# Side chains at a minibinder interface with thymidylate synthase

The target is thymidylate synthase from Flavobacteriaceae.

Target sequence: MIMALQHLTDFCELHLFDRYAILKTFENQLMDSKKVKALQKMFAAHFKASEFVLISDRSHQYQIDLNIYKGPKIPTLKGVAVVSKTPGERDRALQEQSLYDNSFAFFENLDDAVQWAKAFFRY

Starting binder sequence: MSRIARVVLRFFEEAEKYGFFSYADALLFVLGNGEFTDEEVEIVTEFLREYDPEEYEKFKKAL

A model of the two together, with the target as the first chain:
């Protein structure tokens, strides 16, 4: 059984597992540096010094301020997966990938993203 | 077509099917999803070492 810690904020659901997190941002939000900073505190509390992968579940439509990629980096974050079935979201993810330094992948279903995230920590 | 060539072709088809932005990230996917055996992953890894060493190094760094 996989144990997950759940957080519900005014802008997202966050599900924290041992080595990965699933972030579901709510409809019509703006993901900006303030929200990213709040997320970073939750990641630090849960993962501490452990490396992890972030899965961004984009089942809701929301806006992303691309300046979030210019902020301080999380040294333990090894990669990001984006999950969406919505047309155009792959093109948006490609823009984000160009601004991100580590592993970055796009999937149309969550199970594939989870399997990708687990591959980072097979040891 | 040889077995090695079939494995490498199947890998590139999978990478195209899912629309991966890099071969290193595609290789992480096939490593994790179980559709390639460990031997088949090694075949692709060695192919990347020879023909795309930048992607090989990216894959090894991710592990």
């Amino acid at each position: 059984m996989i144990m997950a810690l759940q957080h519900l904020t005014d802008f997202c659901e966050l599900h924290l597992f041992d080595r990965y997190a699933i972030l579901k941002t709510f409809e019509n939000q703006l993901m900006d540096s303030k929200k990213v900073k709040a997320l970073q505190k939750m990641f630090a509390a849960h993962f501490k010094a452990s490396e992890f992968v972030l899965i961004s579940d984009r089942s809701h439509q929301y806006q992303i301020d691309l300046n979030i990629y210019k902020g301080p980096k999380i040294p333990t974050l090894k990669g990001v997966a984006v999950v969406s079935k919505t047309p155009g979201e792959r093109d948006r993810a490609l823009q984000e990938q160009s601004l991100y330094d580590n592993s970055f992948a796009f999937f149309e279903n969550l199970d594939d993203a989870v399997q990708w995230a687990k591959a980072f920590f097979r040891y | 077509m040889s077995r090695i060539a079939r494995v490498v072709l199947r890998f590139f088809e999978e990478a195209e099917k899912y629309g991966f932005f890099s071969y290193a990230d595609a290789l992480l996917f096939v490593l994790g999803n179980g559709e390639f055996t460990d031997e088949e992953v090694e075949i692709v890894t060695e192919f990347l070492r020879e023909y795309d060493p930048e992607e090989y190094e990216k894959f090894k760094k991710a592990l």

Every structure and outcome here reflects a computed prediction of the interface, with nothing measured at the bench.

## The binder's aromatic loop and second helix

The first mutant, Y18F+F21W+D25S, is predicted to be harmful. In the starting binder, Y18 of helix 1 only grazes the target, while the loop residue F21 rests against target R90, A93, L94, Q97, F104 and F106. Binder D25, in helix 2, hydrogen-bonds to target S103, W116 and the backbone of F104. The mutant has no reliable bound arrangement, and none of its three changes can be singled out. The starting design remains the incumbent, the best design so far.

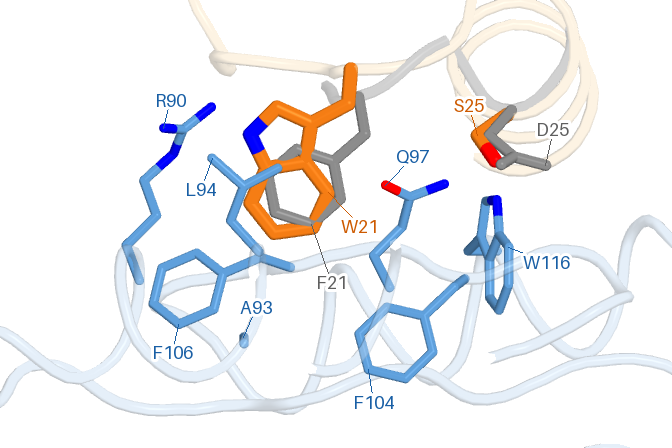
F21W and D25S near target R90, L94, F104, F106 and W116, with old side chains gray, new ones orange and target residues blue. Only one of the repeated predictions is pictured each time, with dashes for its possible hydrogen bonds; only those that persist from model to model count as bonds in the text.

With G32R, the modelled interface deteriorates sharply. Binder G32 lies in helix 2, just brushing target Q115 and A119, and the arginine version cannot be placed with confidence. Glycine has no side chain, so it may allow a close approach to the target helix that a long, charged residue disturbs.

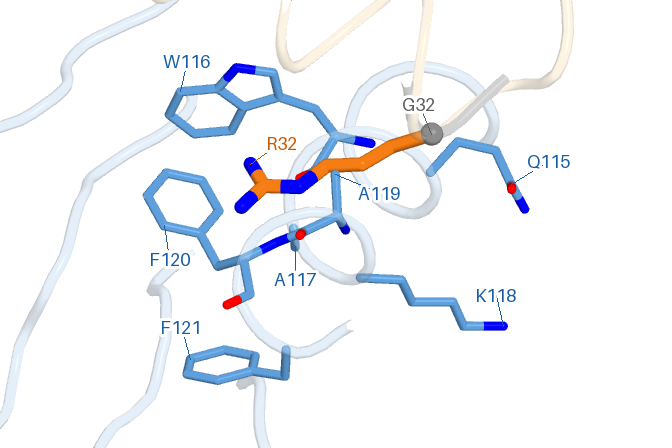
G32R, laid onto the earlier design's pose, beside target residues Q115 through F121.

N33K is predicted to be helpful. One position further along helix 2, asparagine makes only glancing contact with target Q115. Lysine is longer and positively charged, and it forms a salt bridge with target D112, a plausible source of the gain. This mutant becomes the incumbent.

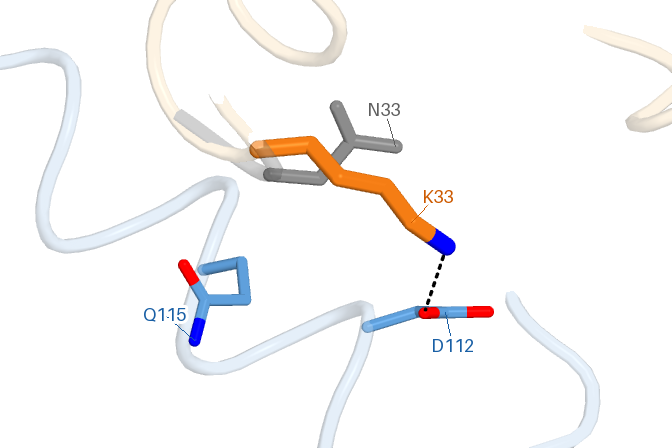
N33K with target D112 and Q115.

D25N is predicted to be very harmful. Asparagine is about the size of aspartate, but it is neutral and replaces an acceptor oxygen with a donor group. No dependable pose emerges, which suggests that, with these neighbours, the hydrogen bonds around target S103 and F104 are sensitive to that exchange.

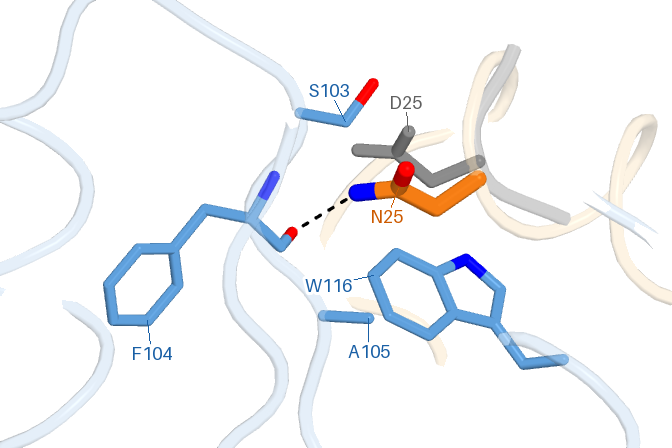
D25N with target S103, F104, A105 and W116.

The modelled interface deteriorates with Y18L. The binder's tyrosine lightly touches target F106 and D112, and leucine keeps only the touch on F106. Such faint contacts do not really explain the loss.

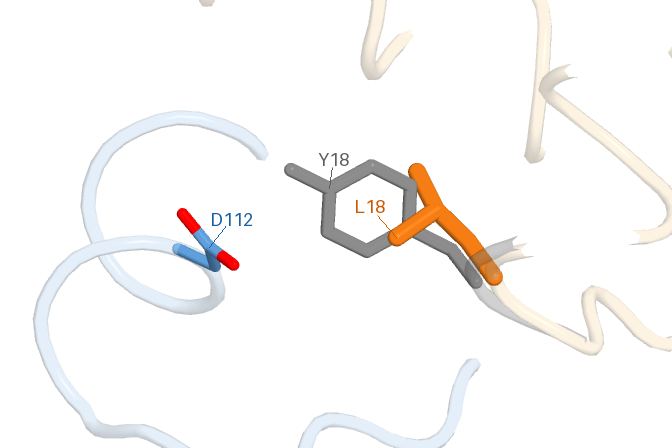
Y18L beside target D112.

L31R+K33S+K61R is predicted to be harmful. In the incumbent, binder L31 lies against target R122 and hydrogen-bonds to it through its backbone, K33 pairs with target D112, and the backbone of K61 in helix 4 bonds to target K78. The mutant's placement is uncertain. Serine cannot keep the salt bridge, and arginine at 31 might repel target R122, but these possibilities are not separated.

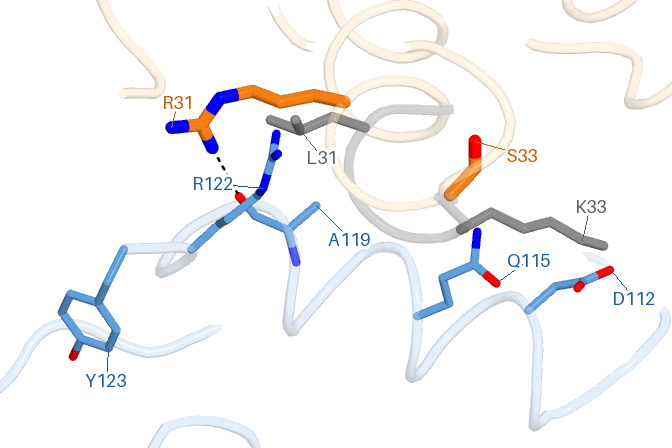
L31R and K33S with target D112, Q115, A119, R122 and Y123.

## Target surfaces around F106 and R122

Under G19D+F21Y+K61D the modelled interface deteriorates badly, leaving no trustworthy pose. Binder G19, in the loop, and K61 use their backbones to bond to target R90 and K78, respectively. Aspartates near these positive residues look complementary, yet charge alone does not ensure suitable geometry. Tyrosine at 21 also brings a hydroxyl into a largely nonpolar site, and any of the three changes could be responsible.

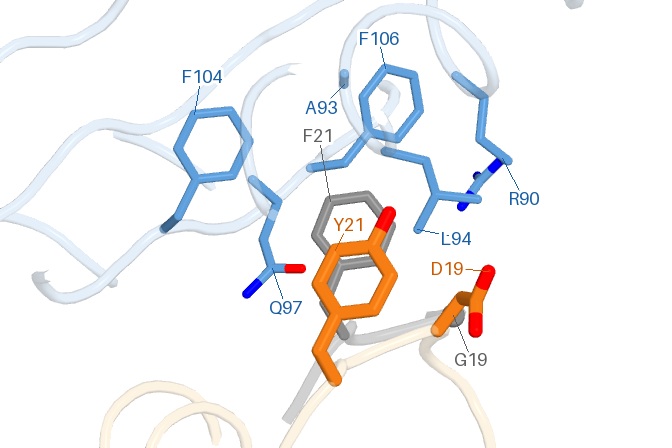
F21Y and G19D with target R90, A93, L94, Q97, F104 and F106.

F21Y+F29Y is also predicted to be very harmful. Binder F29, in helix 2, lies against target F107, D112 and W116, forming a second aromatic contact alongside that of F21. Each ring gains only a hydroxyl, yet the binder no longer settles convincingly. Burying a hydroxyl without a partner is costly, which may be the problem at either site.

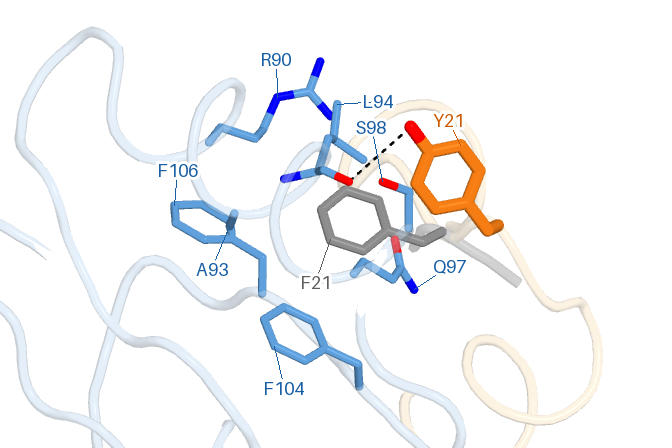
F21Y among target R90, A93, L94, Q97, S98, F104 and F106.

A large deterioration of the modelled interface follows F20I+F21H+L28E. In the incumbent, loop residue F20 covers target A105 and F107, and L28 of helix 2 meets target A119 and F120. The mutant removes one ring, makes another smaller and more polar, and puts a charge opposite nonpolar surface. Its pose is unresolved, but a combined loss of hydrophobic packing is a reasonable inference.

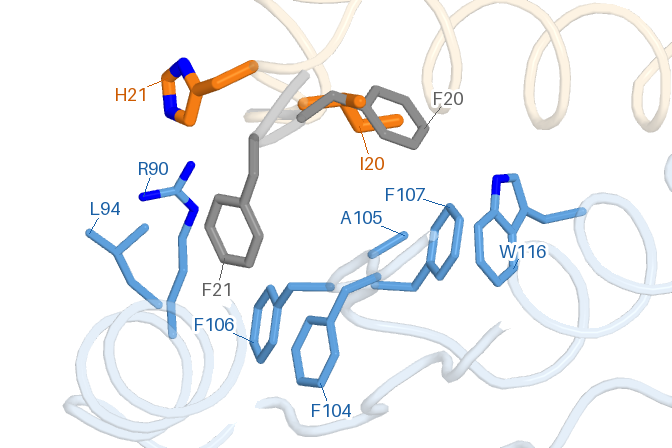
F21H and F20I, laid onto the earlier design's pose, with target R90, L94, F104, A105, F106 and F107.

L31Q alone is predicted to do great harm. The hydrogen bond from binder L31 to target R122 uses backbone atoms, which glutamine also has, yet no reliable complex is found. The nonpolar side chain therefore seems to matter, perhaps because it suits the hydrocarbon stem of that arginine better than an amide does.

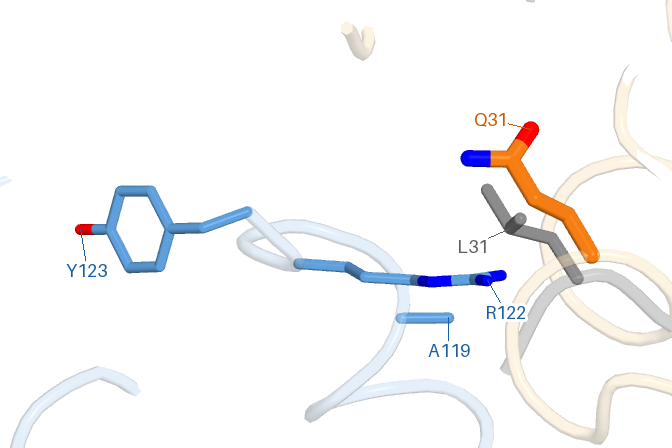
L31Q with target A119, R122 and Y123.

With F21W alone, the modelled interface improves greatly. Tryptophan meets the same target residues as phenylalanine: R90, A93, L94, Q97, F104 and F106. Its larger double ring probably fills this site more completely. The same change is present in the first mutant, so a losing combination can conceal a useful substitution. W21 joins K33 in the incumbent.

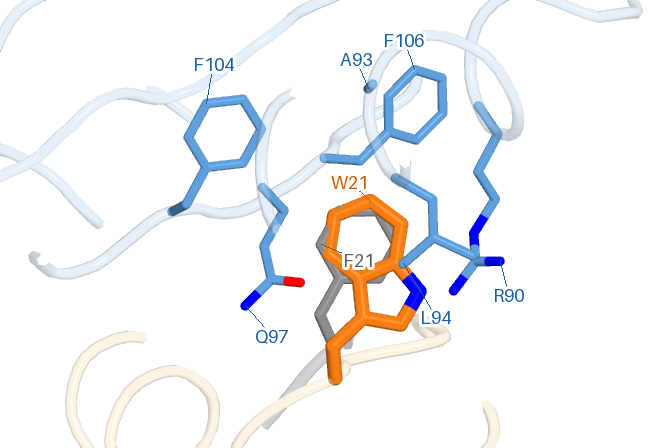
F21W with target R90, A93, L94, Q97, F104 and F106.

## The target strand at S103 and the flanking contacts

A24H+D25N+L31I is predicted to be helpful, and all three changes are carried forward. Binder A24 has no lasting contact, whereas H24 rests on target S103 and hydrogen-bonds to it. Binder N25 gives up S103, still bonds to target W116 and the backbone of F104, and now touches target A105, which binder F20 releases. I31 preserves leucine's contacts with target A119, R122 and Y123.

D25N is thus very harmful alone in an earlier design but acceptable here. Histidine may compensate by taking over S103, although binder W21 and I31 also differ between the two cases.

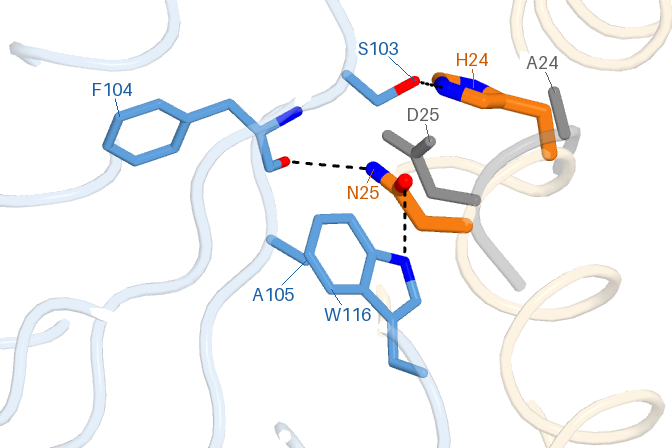
D25N and A24H with target S103, F104, A105 and W116.

The modelled interface deteriorates severely with F20L+L28Q+D38E, and the binder's position becomes uncertain. Binder D38, in helix 3, only skims target R122 and Y123 in the incumbent. Suspicion falls more naturally on losing the F20 ring against target F107, or on presenting a polar glutamine to target A119 and F120, though neither is tested alone.

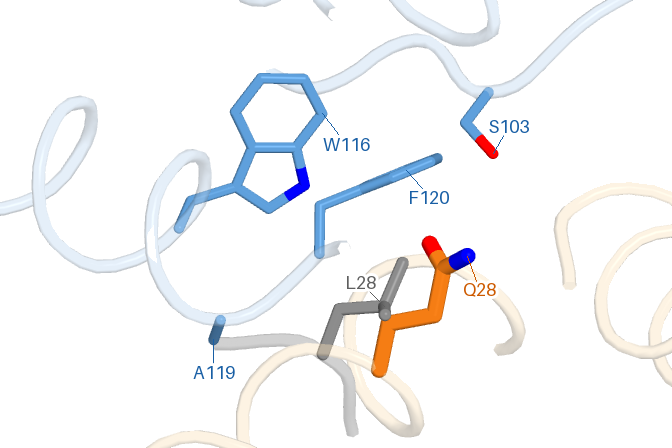
L28Q with target S103, W116, A119 and F120.

G19K+D52Y improves the modelled interface and becomes the incumbent. Binder K19 retains the backbone hydrogen bond to target R90 and adds packing against it. Both residues are positive, but their long stems can touch while the charged tips stay apart. Binder position 52, in a loop, has no steady target contact before or after. The visible gain is at 19, but a contribution from Y52 cannot be excluded.

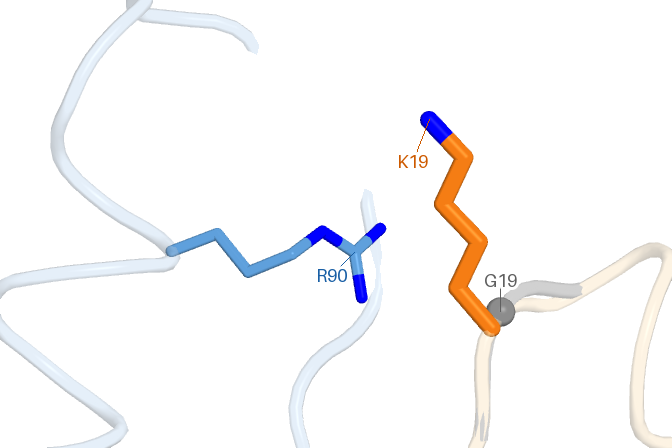
G19K beside target R90.

## The target helices bearing W116 and R90

F29D is predicted to be highly harmful. The binder loses its ring against target F107, D112 and W116, and instead places a negative charge close to the negative D112. Binder K19 also loses target R90, and N25 stops packing against target W116. New contacts appear from binder L28, K33 and D38 to target W116, D112 and Y123, respectively, but they apparently cannot offset the lost packing and likely repulsion.

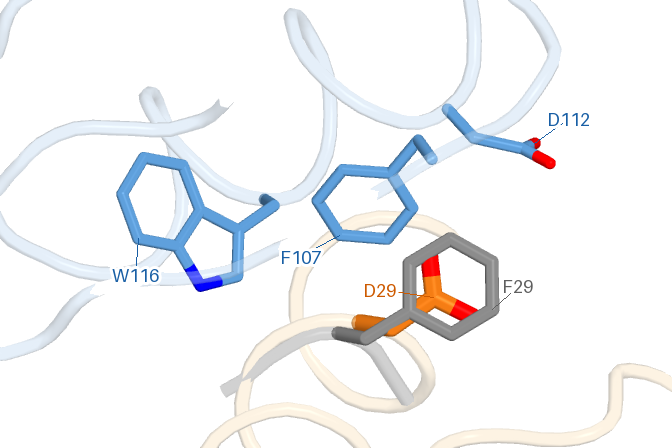
F29D with target F107, D112 and W116.

L28M+F29Y+K61Y makes the modelled interface deteriorate steeply, with no credible pose to inspect. Flexible methionine replaces the leucine facing target A119 and F120, and tyrosine replaces a lysine that now bonds to target N102 as well as K78. F29Y appears in a second heavy loss, which casts doubt on a hydroxyl there without isolating it.

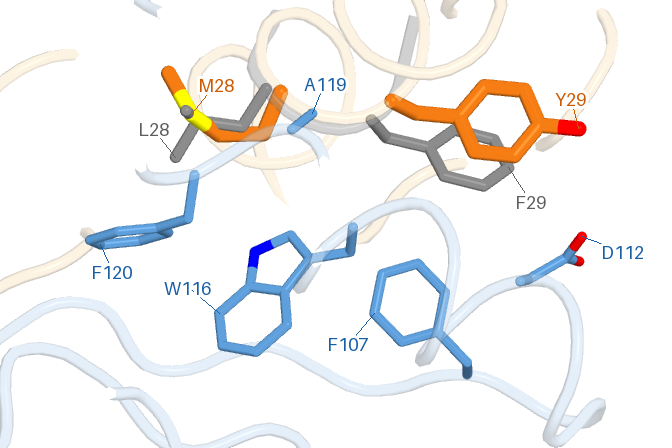
L28M and F29Y with target F107, D112, W116, A119 and F120.

I31W+G32Y is predicted to be very harmful. Binder Y32 gains contact with target Q115, K118 and A119, and K33 bonds to target Q115. However, W31 keeps only the packing against target R122, losing A119 and the backbone hydrogen bond. Further away, binder N25 loses its contact with target A105 and its bond to W116. The added bulk may shift helix 2 out of its seat.

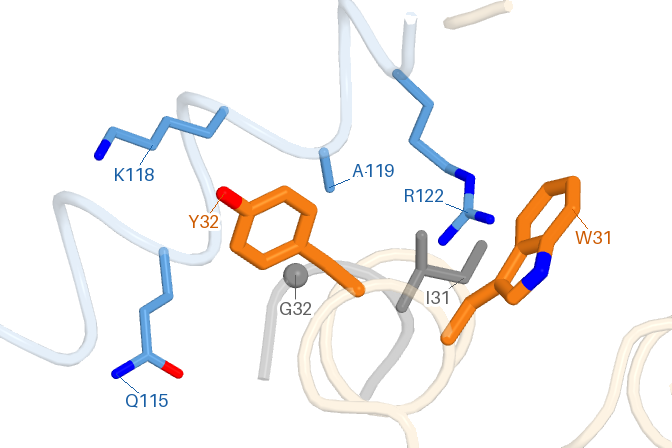
G32Y and I31W with target Q115, K118, A119 and R122.

With K19F, the modelled interface deteriorates markedly. Phenylalanine scarcely reaches target R90, where lysine provides both packing and a backbone bond. Binder W21 also loses target F104, and N25 and F29 no longer pack against target W116. A rigid ring here may reshape the loop and displace the contacts that follow it.

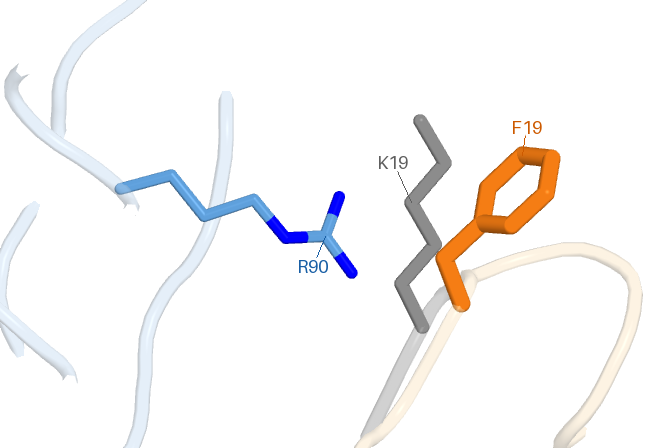
K19F beside target R90.

G32L is predicted to be strongly harmful. Leucine gains packing against target K118 and A119, but neighbouring binder I31 loses its backbone hydrogen bond to target R122. Charged, aromatic and aliphatic replacements of G32 all occur in much poorer mutants, which points to size as the shared problem.

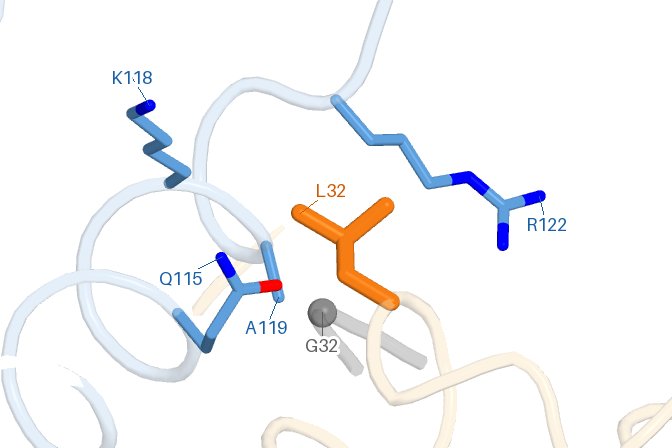
G32L with target Q115, K118, A119 and R122.

## The interface as a whole

The best design is the incumbent established by G19K+D52Y. It carries G19K+F21W+A24H+D25N+L31I+N33K+D52Y relative to the start, and its modelled interface is confident and greatly improved.

Final binder sequence: MSRIARVVLRFFEEAEKYKFWSYHNALLFVIGKGEFTDEEVEIVTEFLREYYPEEYEKFKKAL

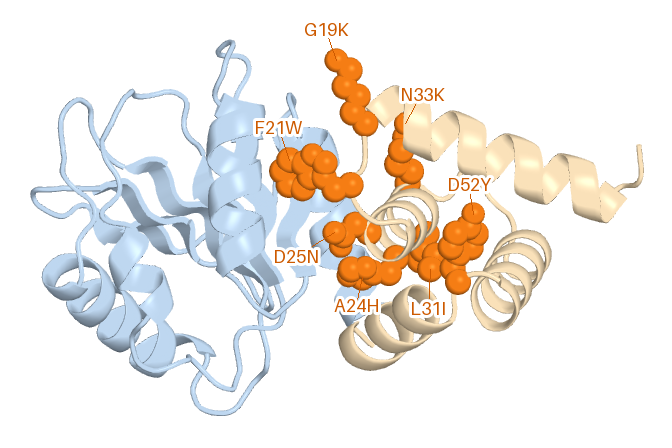
The final complex, with the target pale blue, the binder pale orange and side chains that differ from the start as orange spheres.

The predictions favor a binder built around aromatic packing. Tryptophan at 21, in the target site between R90, L94 and F106, is the clearest single gain. Phenylalanine at 29 suits target F107 and W116. Binder F20 against target F107, L28 against target A119 and F120, and leucine or isoleucine at 31 against target R122 extend this nonpolar surface, although positions 20 and 28 are varied only in combinations.

Among polar contacts, the predictions favor binder H24 and N25 together, bonding to target S103, F104 and W116, and lysine at 19 beside target R90. Lysine is also preferred to asparagine at 33, though in the final model it rests on target Q115 and no longer bridges to D112. Binder residues 61 to 63 add contacts with target K78, N102 and F120.

The changes to avoid, by these predictions, are a negative charge at binder position 29, glutamine at 31, phenylalanine at 19, leucine at 18 and bulk at 32. Polar replacements at 21 and 28 are suspect, and asparagine at 25 appears to depend on its surroundings. Position 32 is best left as glycine, since the extra contacts modelled for larger residues come with the loss of existing hydrogen bonds.